Researcher: The target is oxidized purine nucleoside triphosphate hydrolase from Kickxellaceae.

Target sequence: MINTDARSIARHFEDAEHQAMPHQLFTLVFPMNTAKSHVLLGMKKRGFGCSKYEGLGGKVELDESIDEGAIRELNEESGLLATRFEKHGMLLFYYEDNPVAMEVHVYLVSDYMGDVVETDEMRPEWFGINELPFAQMWPDAARWWPHVLRSEKFVGRFWFKADKLTIAHEEFSSVESFSF

Starting minibinder: MKQQFLSRLNQLLAYAQDLGDQAHIAEAKSFIAQAEGIDAKDKKAFYRLMRKMSPFVDRVDIKKEAQDAREGQ

This is the structural model for those sequences.
């Protein structure tokens, strides 16, 4: 069964114009320690976004579900194998100079196997959940992370200018589930 | 990756045995058999198994957490 969550977030906002845009699917994964006091981010070591902290993740591949992509990306970027996880948010990013929307599925991982390892592309690092390095993150993170701190599932949209740093507009709602 | 799965699944089996939960014992044994049948190099099959077993892991952890809370009183 194709995961309808992947295609339905623009429909949640009842916006036919943006529903018609092509979407590229991504995952963003946040492992937490047992006490849920710290979260693992990755420092990108090279390429676009170098020197920024992000959640772990990337493009969903054709031959996997979105959940499987989240599990795979976490393993590839940190060495961790998720054993308990949940989707906590869905985000759409529209860029002024790009006709393809980014559709990002946000996961929290509450249990995992293995030890964190650094890779050639990514340096994982733990942060206190109330002490995220927002100045070294993409600017949307500070806008939606408070929902995570309140244990609120969310859907949201951000319109970025071409510089990918200026948020022109945003929309949010809390949700009980992602069945839309 | 295979040995990590088997180690975790044997832990879950032990939890289910300690609780006397026959349905969870059967589920754990089924997942163990599935993990044993996967080629150790087939990472995608293990990612699929991880997704498939996640609800089971959650159910066993919830029961274990409840037992620990009672014993900690």
């Amino acid at each position: 069964m194709i995961n309808t969550d992947a295609r339905s977030i623009a429909r949640h906002f009842e916006d036919a114009e943006h529903q018609a845009m092509p979407h590229q699917l991504f995952t963003l994964v946040f492992p937490m320690n047992t006490a849920k006091s710290h979260v693992l981010l990755g420092m990108k070591k090279r390429g676009f976004g170098c020197s920024k902290y992000e959640g772990l993740g990337g493009k969903v591949e054709l031959d996997e579900s979105i959940d499987e992509g989240a599990i795979r990306e976490l393993n590839e970027e940190s060495g961790l194998l998720a054993t308990r996880f949940e989707k906590h948010g869905m985000l759409l990013f529209y860029y002024e100079d790009n006709p393809v929307a980014m559709e990002v599925h946000v996961y929290l991982v509450s249990d995992y196997m293995g030890d964190v390892v650094e890779t050639d592309e990514m340096r994982p690092e733990w942060f206190g959940i109330n002490e995220l390095p927002f100045a070294q993150m993409w600017p949307d993170a500070a806008r939606w992370w408070p929902h995570v701190l309140r244990s609120e599932k969310f859907v949201g949209r951000f319109w970025f200018k071409a510089d990918k740093l200026t948020i022109a507009h945003e929309e949010f709602s809390s949700v009980e589930s992602f069945s839309f | 990756m295979k040995q990590q799965f088997l180690s975790r699944l044997n832990q879950l089996l032990a939890y289910a045995q300690d609780l006397g939960d026959q349905a969870h014992i059967a589920e754990a044994k089924s997942f163990i058999a599935q993990a044993e049948g996967i080629d150790a190099k087939d990472k995608k099959a293990f990612y699929r198994l991880m997704r498939k077993m996640s609800p089971f892991v959650d159910r066993v952890d919830i029961k274990k957490e409840a037992q620990d809370a009672r014993e900690g009183q």

Modeller: Every structure and change in binding here is computed by a model that assesses predicted interfaces, not measured.

Researcher: The first candidate changes the binder from R to F at position 8 and Y to R at position 47. How does it fare?

Modeller: It ranks far worse than the starting design, our reference, and has no reliable placement. Binder R8, in helix 1, originally forms a salt bridge with target D111 and lies against M113. Binder Y47, in helix 3, rests on target I71, R72 and N75, hydrogen bonding to N75. Either replacement could be responsible.

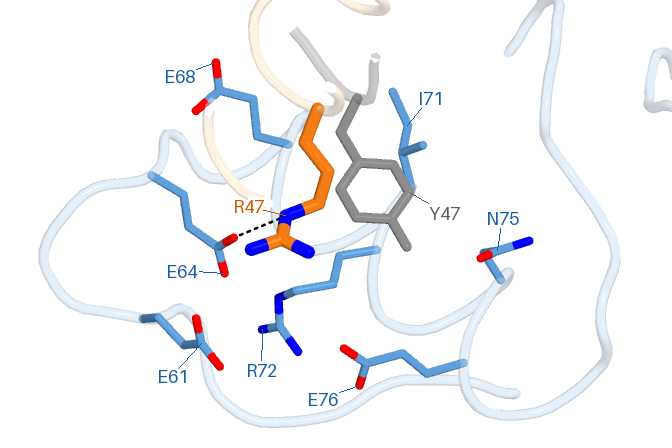
Y to R at position 47 near target I71, R72 and N75, with the old side chain gray, the new orange and target residues blue. In every panel, a dashed line is a polar contact in that particular model; the text goes by what most predictions agree on, which may be fewer bonds.

Researcher: What about R to Y at position 48?

Modeller: Predicted affinity falls sharply. Binder R48 lies against target E68, and the candidate gives no dependable complex. Losing a positive charge beside this acidic helix may be the cause.

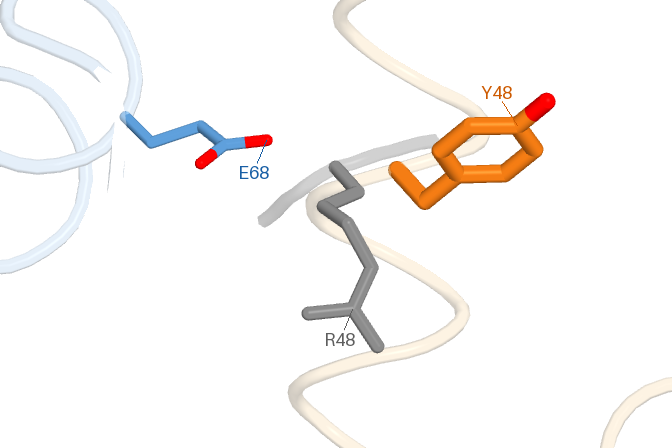
R to Y at position 48, beside target E68.

Researcher: And R to K at position 51 with E to Q at position 65?

Modeller: That candidate is far less likely to bind, by the model. In the reference, binder R51 forms a salt bridge with target D67, and binder E65 with target R84. The new arrangement is too uncertain to show what survives, and the two effects cannot be separated.

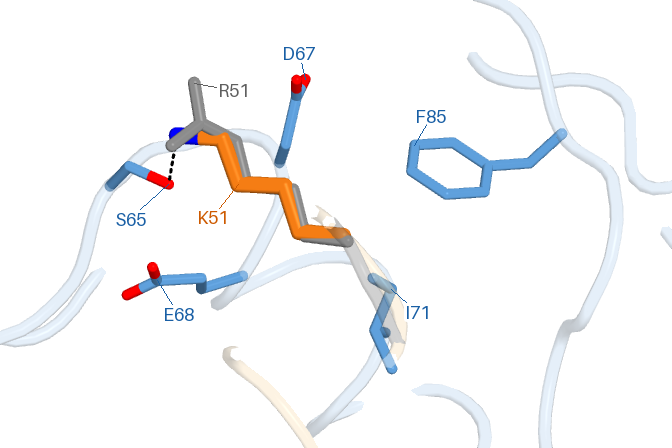
R to K at position 51, near target D67, E68 and I71.

Researcher: What does K to E at position 44 do?

Modeller: It is predicted to be strongly deleterious. Binder K44 pairs with target E61 and D63. Glutamate would presumably repel both, though there is no trustworthy structure to confirm it.

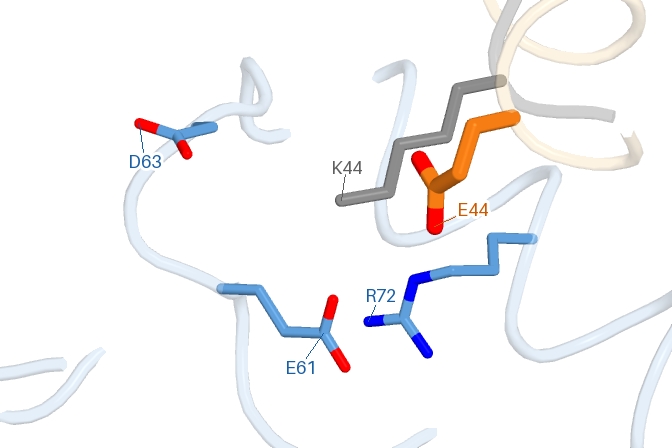
K to E at position 44, with target E61, D63 and R72.

Researcher: How about R to S at position 51?

Modeller: It ranks better and becomes the reference. Serine gives up the bridge to target D67 and only grazes that area, including I71 and F85. Meanwhile, binder R48 gains a salt bridge with target E68, and binder F5 shifts from target M113 to L81. A small residue may let the helix settle more comfortably, outweighing the lost bridge.

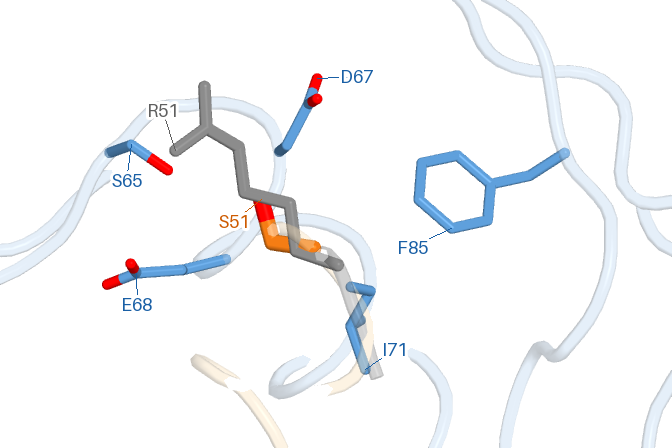
R to S at position 51, near target D67, E68, I71 and F85.

Researcher: On that reference, what about E to R at position 65?

Modeller: It is predicted to be neutral, so E65 stays. Its salt bridge with target R84 gives way to neighbouring positive charges. Among other shifts, binder S54 gains a hydrogen bond to the backbone of target F85. Such adjustments may compensate, or the bridge may contribute little.

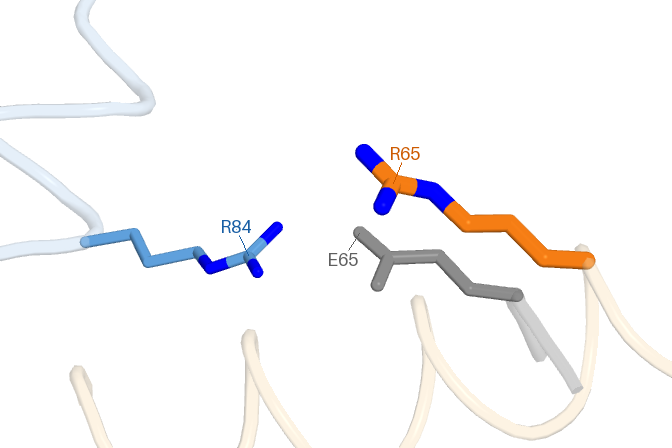
E to R at position 65, beside target R84.

Researcher: And M to N at position 50?

Modeller: Predicted affinity falls, and the reference stands. Methionine nestles against target I71, A82, T83 and F85. Asparagine keeps I71 and hydrogen bonds to the backbone of A82, which apparently does not repay the lost nonpolar packing.

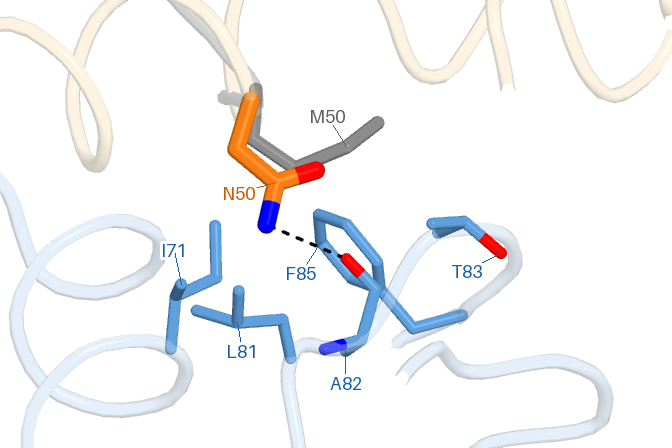
M to N at position 50, among target I71, A82, T83 and F85.

Researcher: What about M to L at position 50 with D to K at position 58?

Modeller: The pair is predicted to be beneficial, and both enter the reference. Leucine keeps the site hydrophobic, touching target I71, L81, A82 and T83. Lysine trades aspartate's bridge with target R84 for one with E86, while lying along R84. Binder S54 also gains the hydrogen bond to target F85. Neither replacement can be credited alone.

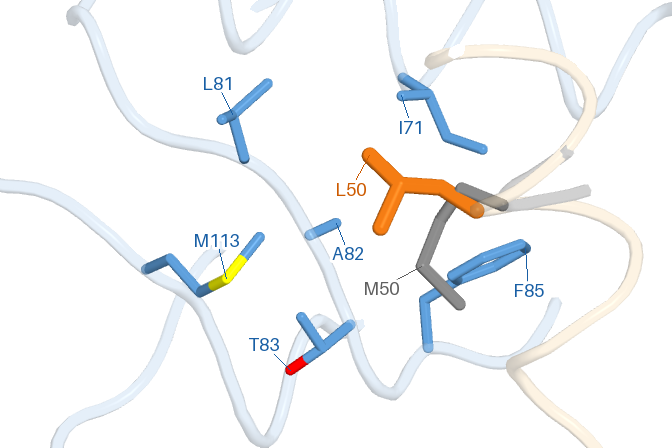
M to L at position 50, among target I71, L81, A82 and T83.

Researcher: How does S to F at position 51 compare?

Modeller: It ranks far worse, so serine stays. The ring presses against target D67, I71 and F85, which serine only skims, but binder S54 loses its backbone hydrogen bond to target F85. Bulk here probably disturbs the helix's fit despite the added contact.

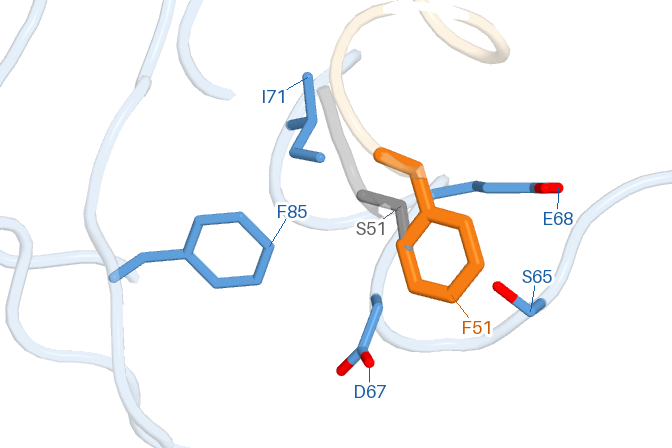
S to F at position 51, near target D67, I71 and F85.

Researcher: What happens with Y to R at position 47 on its own?

Modeller: Binding is far less likely, by the model, and no convincing complex emerges. Tyrosine offers a ring to target I71 and R72 and a hydrogen bond to N75. Arginine probably cannot reproduce that fit.

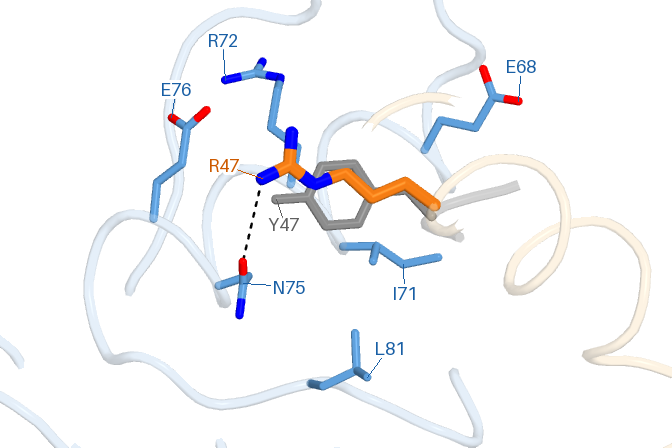
Y to R at position 47, near target I71, R72, N75 and L81.

Researcher: And the opposite charge, Y to E at position 47?

Modeller: Predicted affinity again falls steeply, with the placement unresolved, so tyrosine stays. Since both charges fare badly, losing the aromatic fit against the target helix is the likelier explanation.

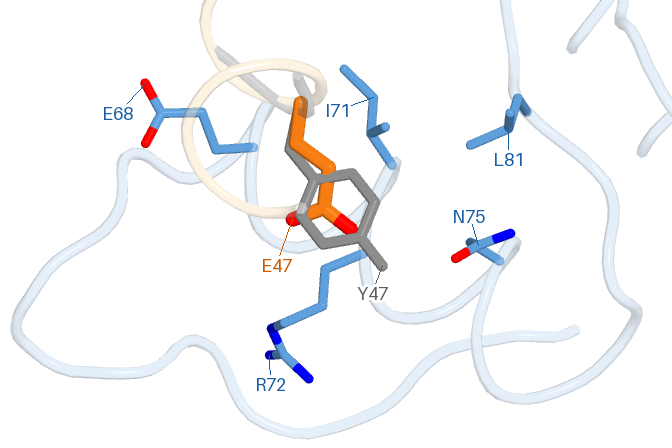
Y to E at position 47, overlaid on the reference pose near target I71, R72 and N75.

Researcher: What about L to K at position 12?

Modeller: Predicted affinity rises, making this the reference. Leucine has no consistent target contact, and lysine only brushes target D111. However, binder R8 gains a hydrogen bond to target T83, and binder Y47 regains target L81. Positive charge near D111 may help, though the benefit could be indirect.

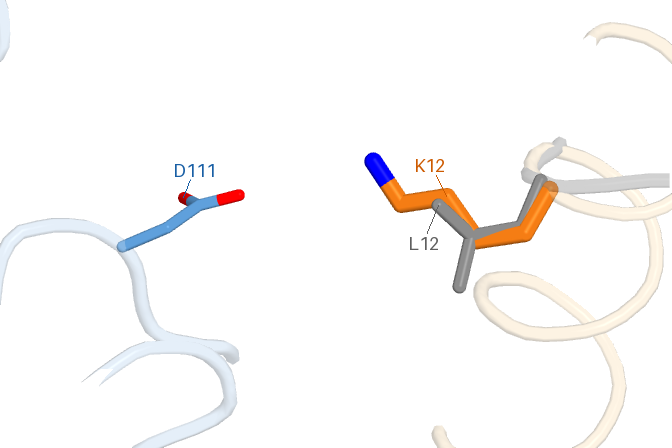
L to K at position 12, near target D111.

Researcher: How does M to W at position 1 fare?

Modeller: It ranks worse and is dropped. Both side chains reach target L81. Binder V57 gains contact with target R84, but binder Q4 loses target M113, so the replacement may unsettle the start of helix 1.

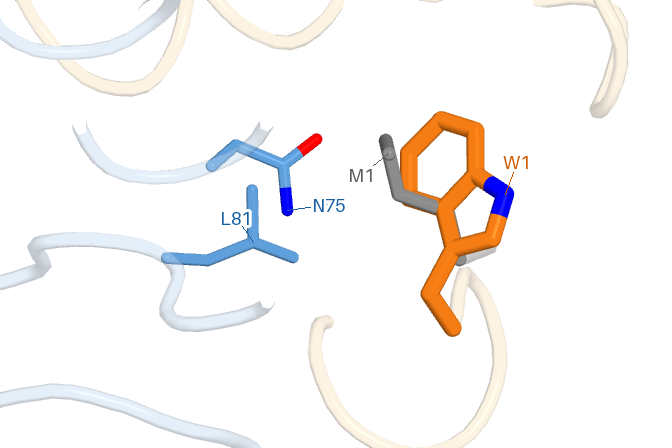
M to W at position 1, near target N75 and L81.

Researcher: What does R to Y at position 48 do on the present reference?

Modeller: It ranks about the same, so arginine stays. Tyrosine still lies against target E68 without the salt bridge, and binder K44 gains a hydrogen bond to the backbone of target D63. The same replacement ranks far worse on the starting design, so its cost seems to depend on the surrounding sequence.

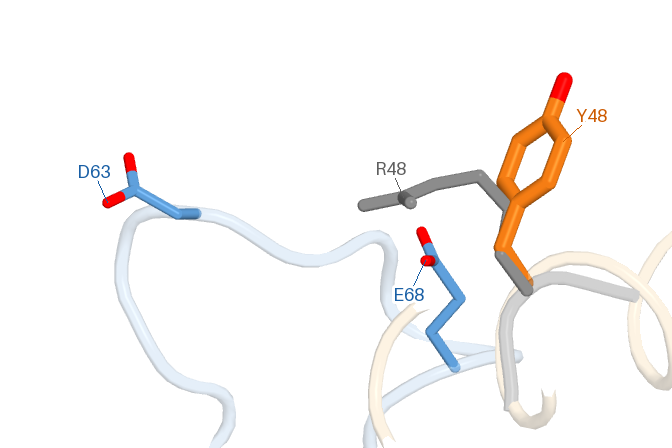
R to Y at position 48, with target D63 and E68.

Researcher: And M to V at position 1 with E to K at position 65?

Modeller: Together they are predicted to be deleterious, and neither is kept. Valine still touches target L81, while lysine loses the bridge to target R84 and finds no lasting partner. Binder K44 loses its bridge to target D63 and, as with tryptophan, binder Q4 leaves target M113. That echo, and the neutral arginine at 65, point toward position 1 without isolating it.

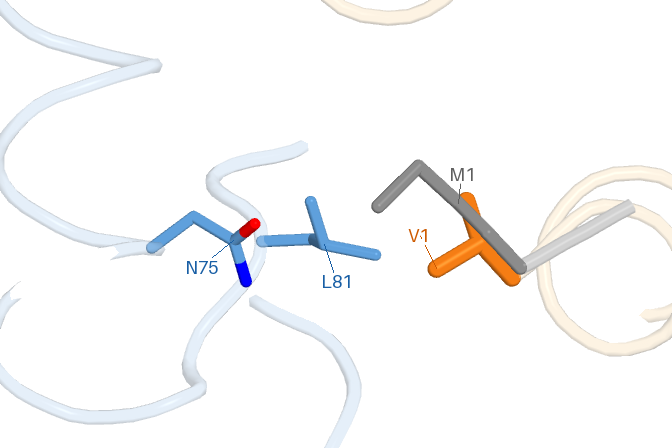
M to V at position 1, near target N75 and L81.

Researcher: Which design ranks best overall?

Modeller: The one combining L to K at position 12, M to L at position 50, R to S at position 51 and D to K at position 58. It ranks far better than the start, with a confidently predicted interface.

Its sequence: MKQQFLSRLNQKLAYAQDLGDQAHIAEAKSFIAQAEGIDAKDKKAFYRLLSKMSPFVKRVDIKKEAQDAREGQ

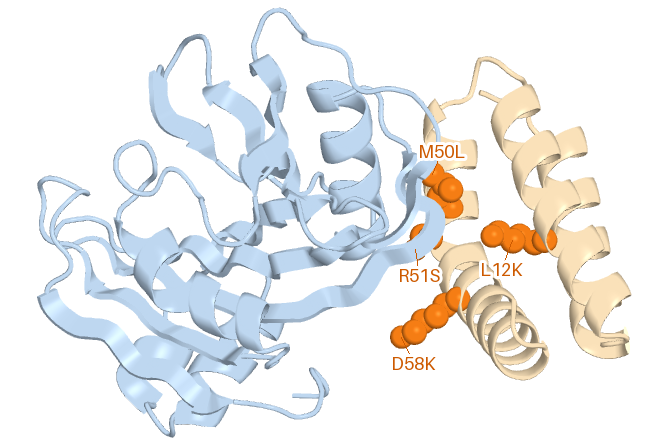
The whole final complex, with the target pale blue, the binder pale orange and side chains differing from the start as orange spheres.

Researcher: What does this target want from a binder?

Modeller: Along binder helix 3, the predictions favor tyrosine at 47 against target I71, R72 and N75, a hydrophobic residue at 50 between target I71 and the strand around A82, and a small one at 51. Binder S54 hydrogen bonds to the backbone of target F85. Positive residues at 44 and, less strictly, 48 suit target D63 and E68. Binder K58, favored together with L50, pairs with target E86, while binder D61 and E65 meet target R84, although position 65 tolerates arginine.

Around helix 1, they favor methionine at 1 against target L81 and lysine at 12 near target D111. Binder R8 bridges to that aspartate and joins Q4 and F5 in covering target M113.

They disfavor either charge at 47, an acid at 44, a short polar residue at 50, bulk at 51 and tryptophan at 1.